# Substitutions in a minibinder against a GNAT family acetyltransferase

The target, a GNAT family N-acetyltransferase from Lactobacillales: MTPIVTERLILKPLQIDDYESWFNGFSNRYPAQSPYDEGKLDMSICTADWFANLVGKHNRLRETDDILILAIFDKNYNHIGMIDVATLARANMAWGELGYFIHNQLWRQGFAFEALSALMPYLADTAGFHRIEAHVALENYPSQNLLKKLGFSFETVRKGFMLENNKWTNKAVFYHNLN

The starting binder, 74 residues long: SKRQQAIVKALRQFVLLYYSSMVLLRRFKYIIERLAAKVNEENEDEIIREIIDIVFGGATPKIKQRIFEIVKKS

Co-folded model of the target and the binder:
């Protein structure tokens, strides 16, 4: 896959030589800043072999059209975050589900908007998607506002949609028809 | 229970690291929560190992054992 390049960012699949950048991105996180943020993680088991397995897993998921997973890097190859688009259905729906995160020490710099804006043409023109959905917690206003800015529209609240912390939670459904 | 929740919390962190994907994090959190709900005093070790084998199946035996040890201490 040819990398997607923006003013400040490079979007590409993780590669073996990205290990140190990926490791540092997670290691430098602040403690969780909101209920929707995983915060600090125990990196003690994340060896080079762990990472090589991760790279292989992402490549297989892309090759089988299951999930497209891209790393976000800056121009100095610092790891900023991840984007994923899972294929929900093909054929007459061409339908995907969007997920993303930015490491919390790098929030409020417009990185998510820049990366996701550049991804939309690729999803339409190269990846062959028509409809992209995002499923967002009702109180996660920053994520909802970002999606609106990207051209997503609110569709509905899907009640009891996802199991989280032993409860079936409601989700706001946002969508973007790319073409 | 508190113990079931501690197991879920401990395993959840490794899902994000192992997959680096928000979609997969959500999918595997479901599996972890459903299996962890079955944990009791007699089956805890077997259930934790079952979750690790399902969620982290591509990891080496050494890595799986390290995950198990971290979860047991949680």
């Amino acid at each position: 896959m040819t990398p997607i390049v923006t003013e400040r960012l490079i979007l590409k699949p993780l590669q073996i030589d990205d290990y140190e950048s990926w490791f540092n991105g997670f290691s430098n996180r602040y403690p969780a800043q909101s209920p929707y943020d995983e915060g600090k993680l125990d990196m003690s088991i994340c060896t080079a072999d762990w990472f090589a397995n991760l790279v292989g897993k992402h490549n297989r998921l892309r090759e089988t059209d299951d999930i497209l997973i891209l790393a976000i890097f800056d121009k100095n190859y610092n790891h900023i975050g991840m984007i994923d688009v899972a294929t929900l259905a093909r054929a007459n729906m061409a339908w995907g589900e969007l997920g993303y995160f930015i490491h919390n020490q790098l929030w409020r710099q417009g990185f998510a908007f820049e990366a996701l804006s550049a991804l939309m043409p690729y999803l339409a023109d190269t990846a062959g998607f028509h409809r992209i959905e995002a499923h967002v917690a009702l109180e996660n206003y920053p994520s909802q506002n970002l999606l609106k800015k990207l051209g997503f529209s609110f569709e509905t609240v899907r009640k009891g949609f996802m199991l989280e912390n032993n409860k079936w939670t409601n989700k706001a459904v946002f969508y973007h028809n790319l073409n | 229970s508190k113990r079931q929740q501690a197991i879920v919390k401990a395993l959840r962190q490794f899902v994000l690291l192992y997959y680096s994907s928000m979609v997969l994090l959500r999918r595997f959190k479901y599996i972890i929560e459903r299996l962890a709900a079955k944990v009791n005093e007699e089956n805890e070790d077997e259930i934790i190992r079952e979750i690790i084998d399902i969620v982290f199946g591509g990891a080496t035996p050494k890595i799986k054992q390290r995950i198990f040890e971290i979860v047991k201490k949680s």

The target's site combines hydrophobic side chains, including Trp22, Phe26, Leu41, Ile45, Trp50 and Phe101, with acidic Glu38, Asp84 and Glu97 and the segment from Met162 to Asn166. All structures and binding changes here come from a computational model, not from measurement. Each mutant is built on, and compared with, the best design so far.

## L17I and Y18R

In binder helix 1, Leu17 nestles among the target's Trp22, Phe26, Leu41, Met43, Cys46 and Trp50, while Tyr18 meets target Trp50, Asn53 and Lys57. What do isoleucine and arginine do here?

Result: Predicted binding is weaker. Ile17 loses contact with Trp50, and Arg18 puts a positive charge near Lys57. Either could be responsible.

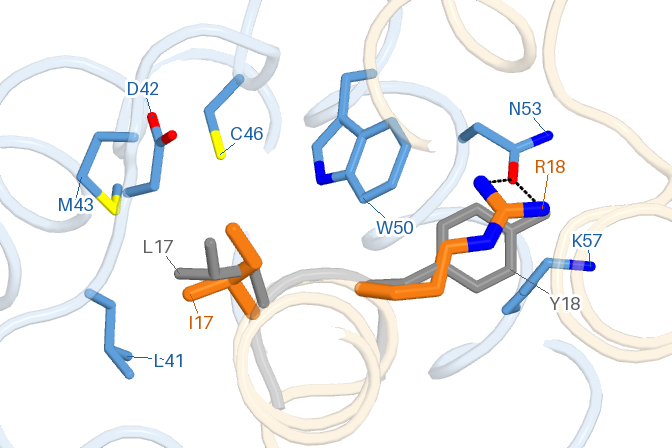
L17I and Y18R near target Trp50, Asn53 and Lys57, with old side chains gray, new ones orange and target residues blue. These views use one predicted model apiece and draw its polar contacts as dashes; only those that persist from model to model count as bonds in the text.

## S20I

Ser20, in the binder loop after helix 1, hydrogen-bonds to target Trp22 and touches Leu54 and Met82. How does isoleucine fare?

Result: Computed binding falls sharply. Ile20 touches more of the target, but the hydrogen bond disappears, as does one from binder Leu17 to target Trp50. The branched side chain probably crowds this spot.

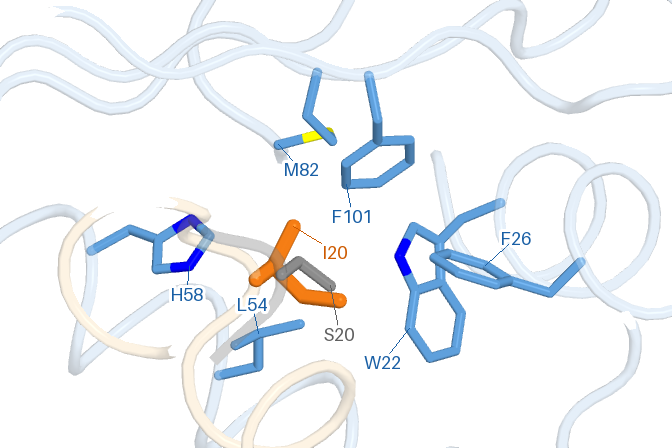
S20I among target Trp22, Phe26, Leu54 and Met82.

## L24A

Leu24 in binder helix 2 rests against target Ile67. What happens when it shrinks to alanine?

Result: The mutant is expected to be a weaker binder. Ala24 hardly reaches Ile67, suggesting that this hydrophobic contact matters.

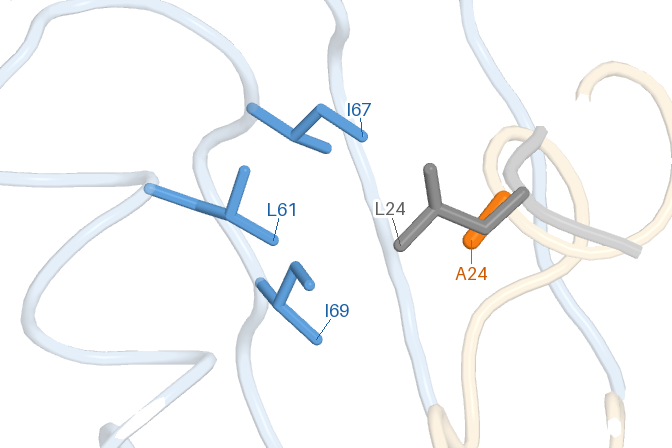
L24A beside target Leu61, Ile67 and Ile69.

## L25Y and I70V

Binder Leu25 (helix 2) lies against target Glu38, and binder Ile70 (helix 4) grazes target Asp42, Ser44 and Ile45. What follows from tyrosine and valine?

Result: Predicted binding is about the same. Tyr25 adds a hydrogen bond to Glu38, and Val70 only brushes Asp42. The new bond may merely replace one to water.

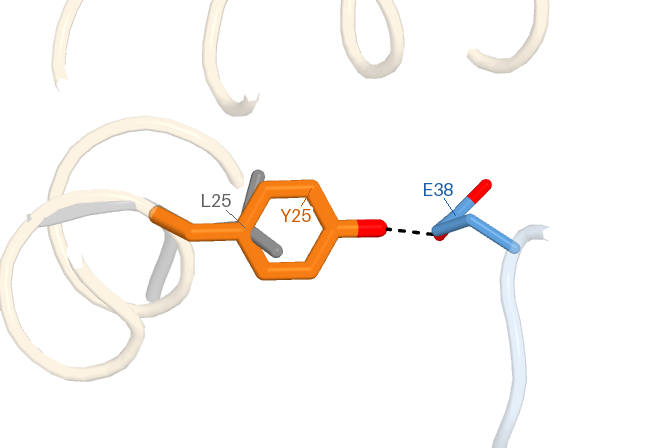
L25Y next to target Glu38.

## Y19S and I63W

Binder Tyr19 (helix 1) leans on target Lys57, and binder Ile63 (helix 4) on target Trp50. What if one shrinks and the other grows?

Result: Computed binding goes down. Trp63 adds contact with target Ile45, but Ser19 leaves Lys57, and helix 1 loses polar links to target Glu38, Asp42 and Trp50. The two substitutions' effects cannot be separated.

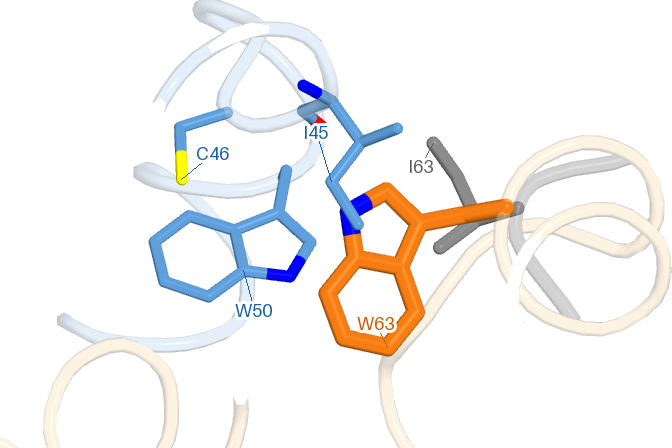
I63W with target Ile45, Cys46 and Trp50.

## S21Y

The binder's loop residue Ser21 hydrogen-bonds to target Asp84. How does tyrosine compare?

Result: Predicted binding is much weaker. Tyr21 bonds to Asp84 through its backbone, and neighbouring Ser20 loses its bond to target Trp22. The ring likely does not fit without disturbing the loop.

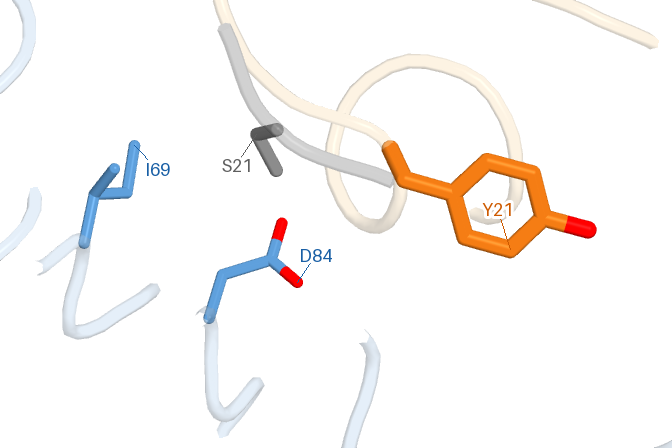
S21Y near target Ile69 and Asp84.

## L17K

Binder Leu17 occupies the hydrophobic patch around target Trp22 and Phe26. What does lysine do there?

Result: Computed binding drops. Lys17 hydrogen-bonds to the backbone of target Asp42 but leaves both of those rings. A charge probably suits this patch poorly.

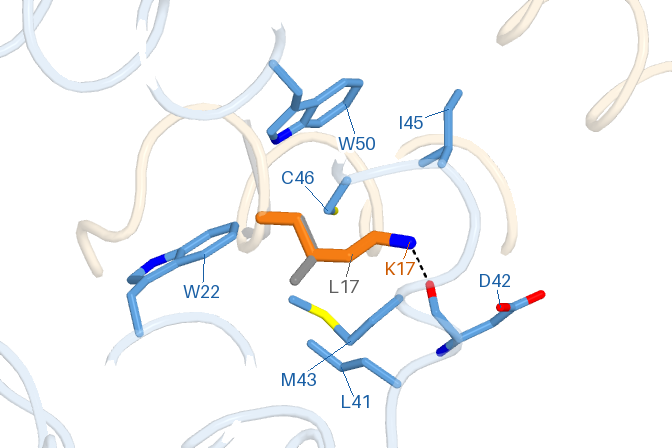
L17K among target Trp22, Leu41, Asp42 and Trp50.

## G58S

Gly58, in a binder loop, makes a backbone hydrogen bond to target Asn53. Does adding a side chain matter?

Result: Predicted binding holds steady. Ser58 only skims Asn53, so that bond seems dispensable.

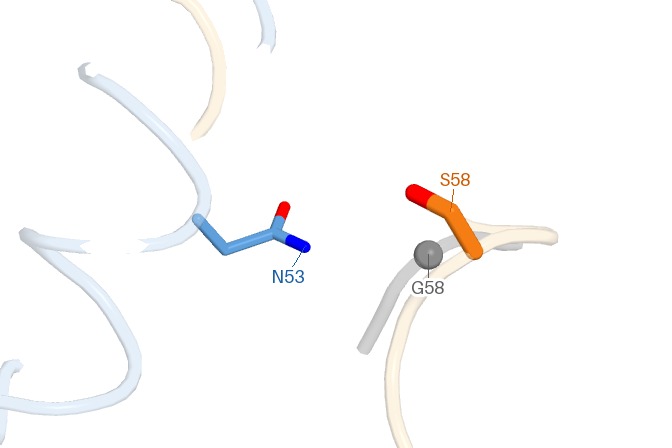
G58S beside target Asn53.

## R26H

Arg26 in binder helix 2 forms a salt bridge with target Glu97 and touches Met162. What does histidine change?

Result: Computed binding is essentially unchanged, although His26 has no lasting target contact. The salt bridge may barely repay the cost of shedding water.

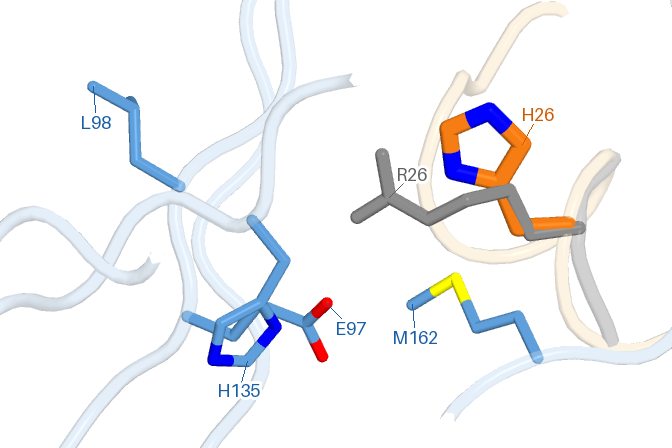
R26H near target Glu97 and Met162.

## R26Q and I63Y

Binder Arg26 pairs with target Glu97, and binder Ile63 touches target Trp50. How do glutamine and tyrosine fare?

Result: The mutant is expected to bind about equally well. Gln26 loses the bridge, while Tyr63 adds contact with target Ile45 and a hydrogen bond to Thr47. These effects may be small or may cancel.

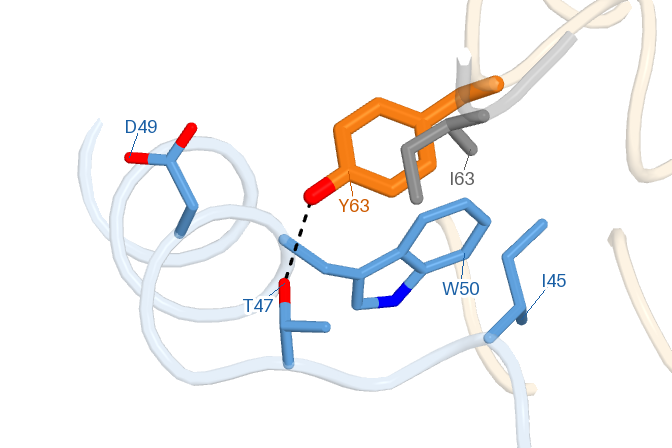
I63Y with target Ile45, Thr47 and Trp50.

## R26N and A37S

In binder helix 2, Arg26 reaches target Glu97 and Met162, while Ala37 has no regular partner. What do two small polar residues do?

Result: Predicted binding stays level. Asn26 loses both contacts, and Ser37 grazes target Asn166. Binder Arg27 switches from target Asp66 to Glu97, perhaps compensating.

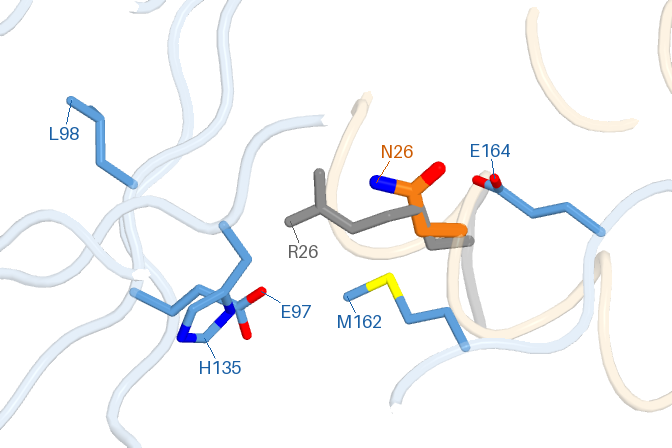
R26N near target Glu97, Met162 and Glu164.

## K29N

Lys29 in binder helix 2 makes no consistent contact with the target. Does asparagine make a difference?

Result: Computed binding goes up, and K29N is carried forward. Asn29 hydrogen-bonds to the backbone of target Leu163, and binder Arg26 to that of target His135. The short amide plausibly helps anchor helix 2.

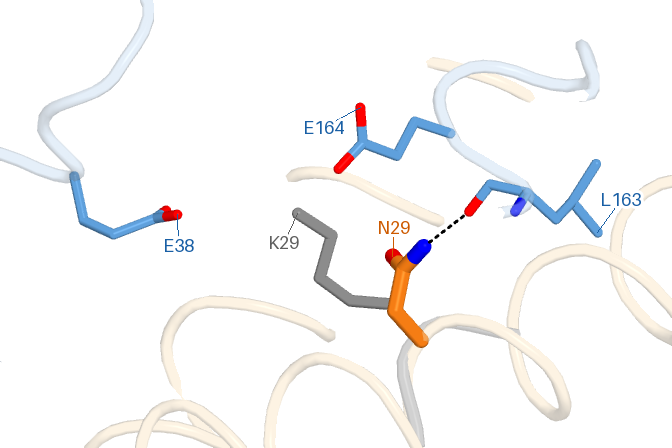
K29N with target Glu38, Leu163 and Glu164.

## E33K

Glu33 in binder helix 2 lies along target Leu163 to Asn165 and hydrogen-bonds to the backbones of Asn165 and Asn166. What does reversing its charge do?

Result: This is expected to be a far weaker binder. Lys33 scarcely meets the segment, probably because lysine cannot accept hydrogen bonds from backbone NH groups as a carboxylate can.

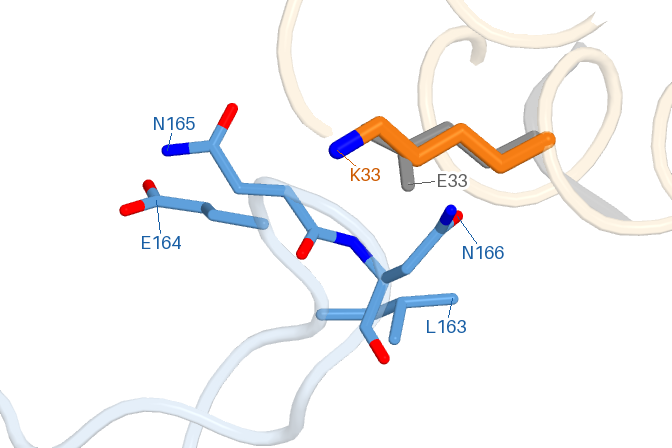
E33K beside target Leu163 to Asn166.

## I70A

Binder Ile70 makes only glancing contact with target Asp42, Ser44 and Ile45. What happens with alanine?

Result: Predicted binding is stronger, so I70A joins K29N. Ala70 settles against Ile45, binder Phe14 reaches target Trp50, and binder Ile63 reaches target Asn53. Less bulk may let helix 4 sit closer; the earlier valine, paired with L25Y, may have removed too little.

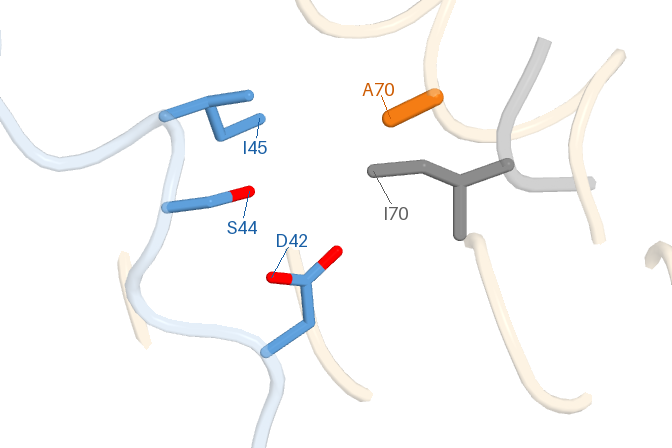
I70A near target Asp42, Ser44 and Ile45.

## L16K and L17R

In binder helix 1, Leu16 touches target Phe26, Glu38, Leu41 and Phe101, and Leu17 fills the adjoining hydrophobic patch. What if both become positive?

Result: Computed binding goes down. The binder shifts, Lys16 loses both phenylalanines, and Arg17 ends up near the like charge of target Arg29. Lost hydrophobic packing is a likely cause.

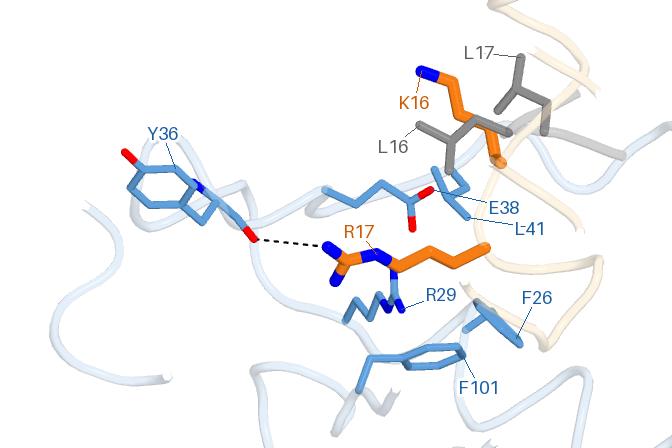
L16K and L17R near target Phe26, Arg29, Glu38 and Phe101, with the old binder laid onto the new pose.

## S20G and R66D

Binder Ser20 hydrogen-bonds to target Trp22. Arg66, in binder helix 4, now touches target Ile45, bonds to Thr47 and forms a salt bridge with Asp49. How do glycine and aspartate fare?

Result: The mutant is expected to be a stronger binder, and both substitutions are kept. Those polar bonds vanish, and binder Asp66 retains only Ile45, but binder Tyr18 gains target Leu54, Lys57 and His58. Glycine may let the loop resettle, though neither substitution is tested alone.

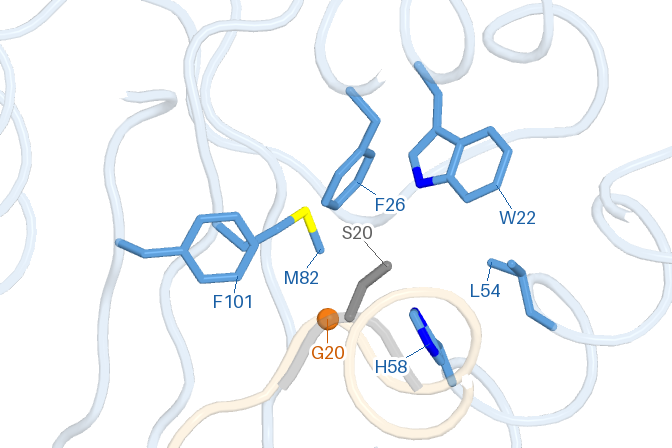
S20G among target Trp22, Leu54, His58 and Met82.

## R26S

Binder Arg26 still contacts target Glu97 and Met162. What does serine do in this setting?

Result: Computed binding hardly moves. Ser26 only brushes Met162, again suggesting that the arginine is optional.

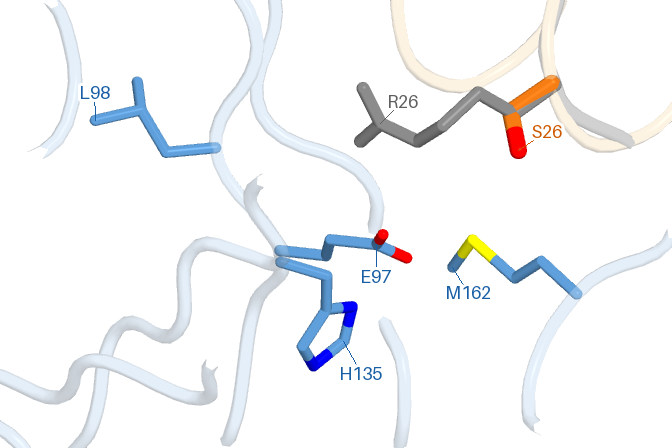
R26S near target Glu97 and Met162.

## The final design

The best design overall carries S20G, K29N, R66D and I70A. Its interface is modelled with confidence, and its predicted binding is far stronger than the starting binder's.

Its sequence: SKRQQAIVKALRQFVLLYYGSMVLLRRFNYIIERLAAKVNEENEDEIIREIIDIVFGGATPKIKQDIFEAVKKS

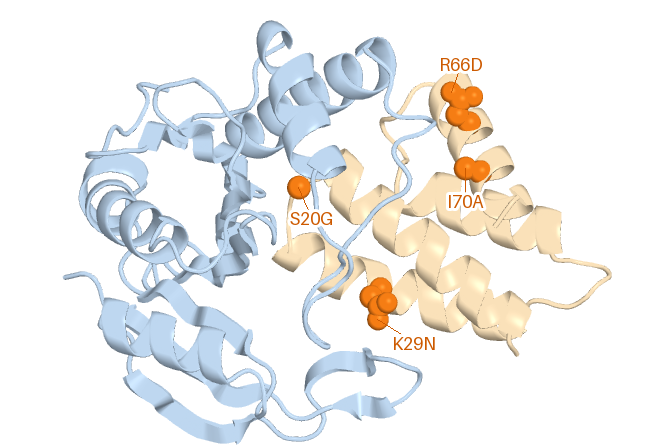
The final complex, with the target pale blue, the binder pale orange and substituted side chains as orange spheres.

## What this target wants

The predictions favor hydrophobic binder side chains at 17, facing target Phe26 and Leu41, and at 24, facing target Ile67. Leucine suits both. Binder Leu16, Tyr18 and Tyr19 also line the interface, though each is changed only alongside another residue.

The loop does best with small residues: glycine or serine at 20, and serine at 21 to bond with target Asp84. In helix 2, the predictions favor Asn29 and Glu33, which hydrogen-bond to the target's backbone between Leu163 and Asn166. In helix 4, they favor alanine at 70, against target Ile45.

They disfavor bulk at 20 or 21, positive charge at 17 or 33, and trimming 24 to alanine. Position 26 tolerates every replacement tried, so a visible salt bridge need not add to predicted binding.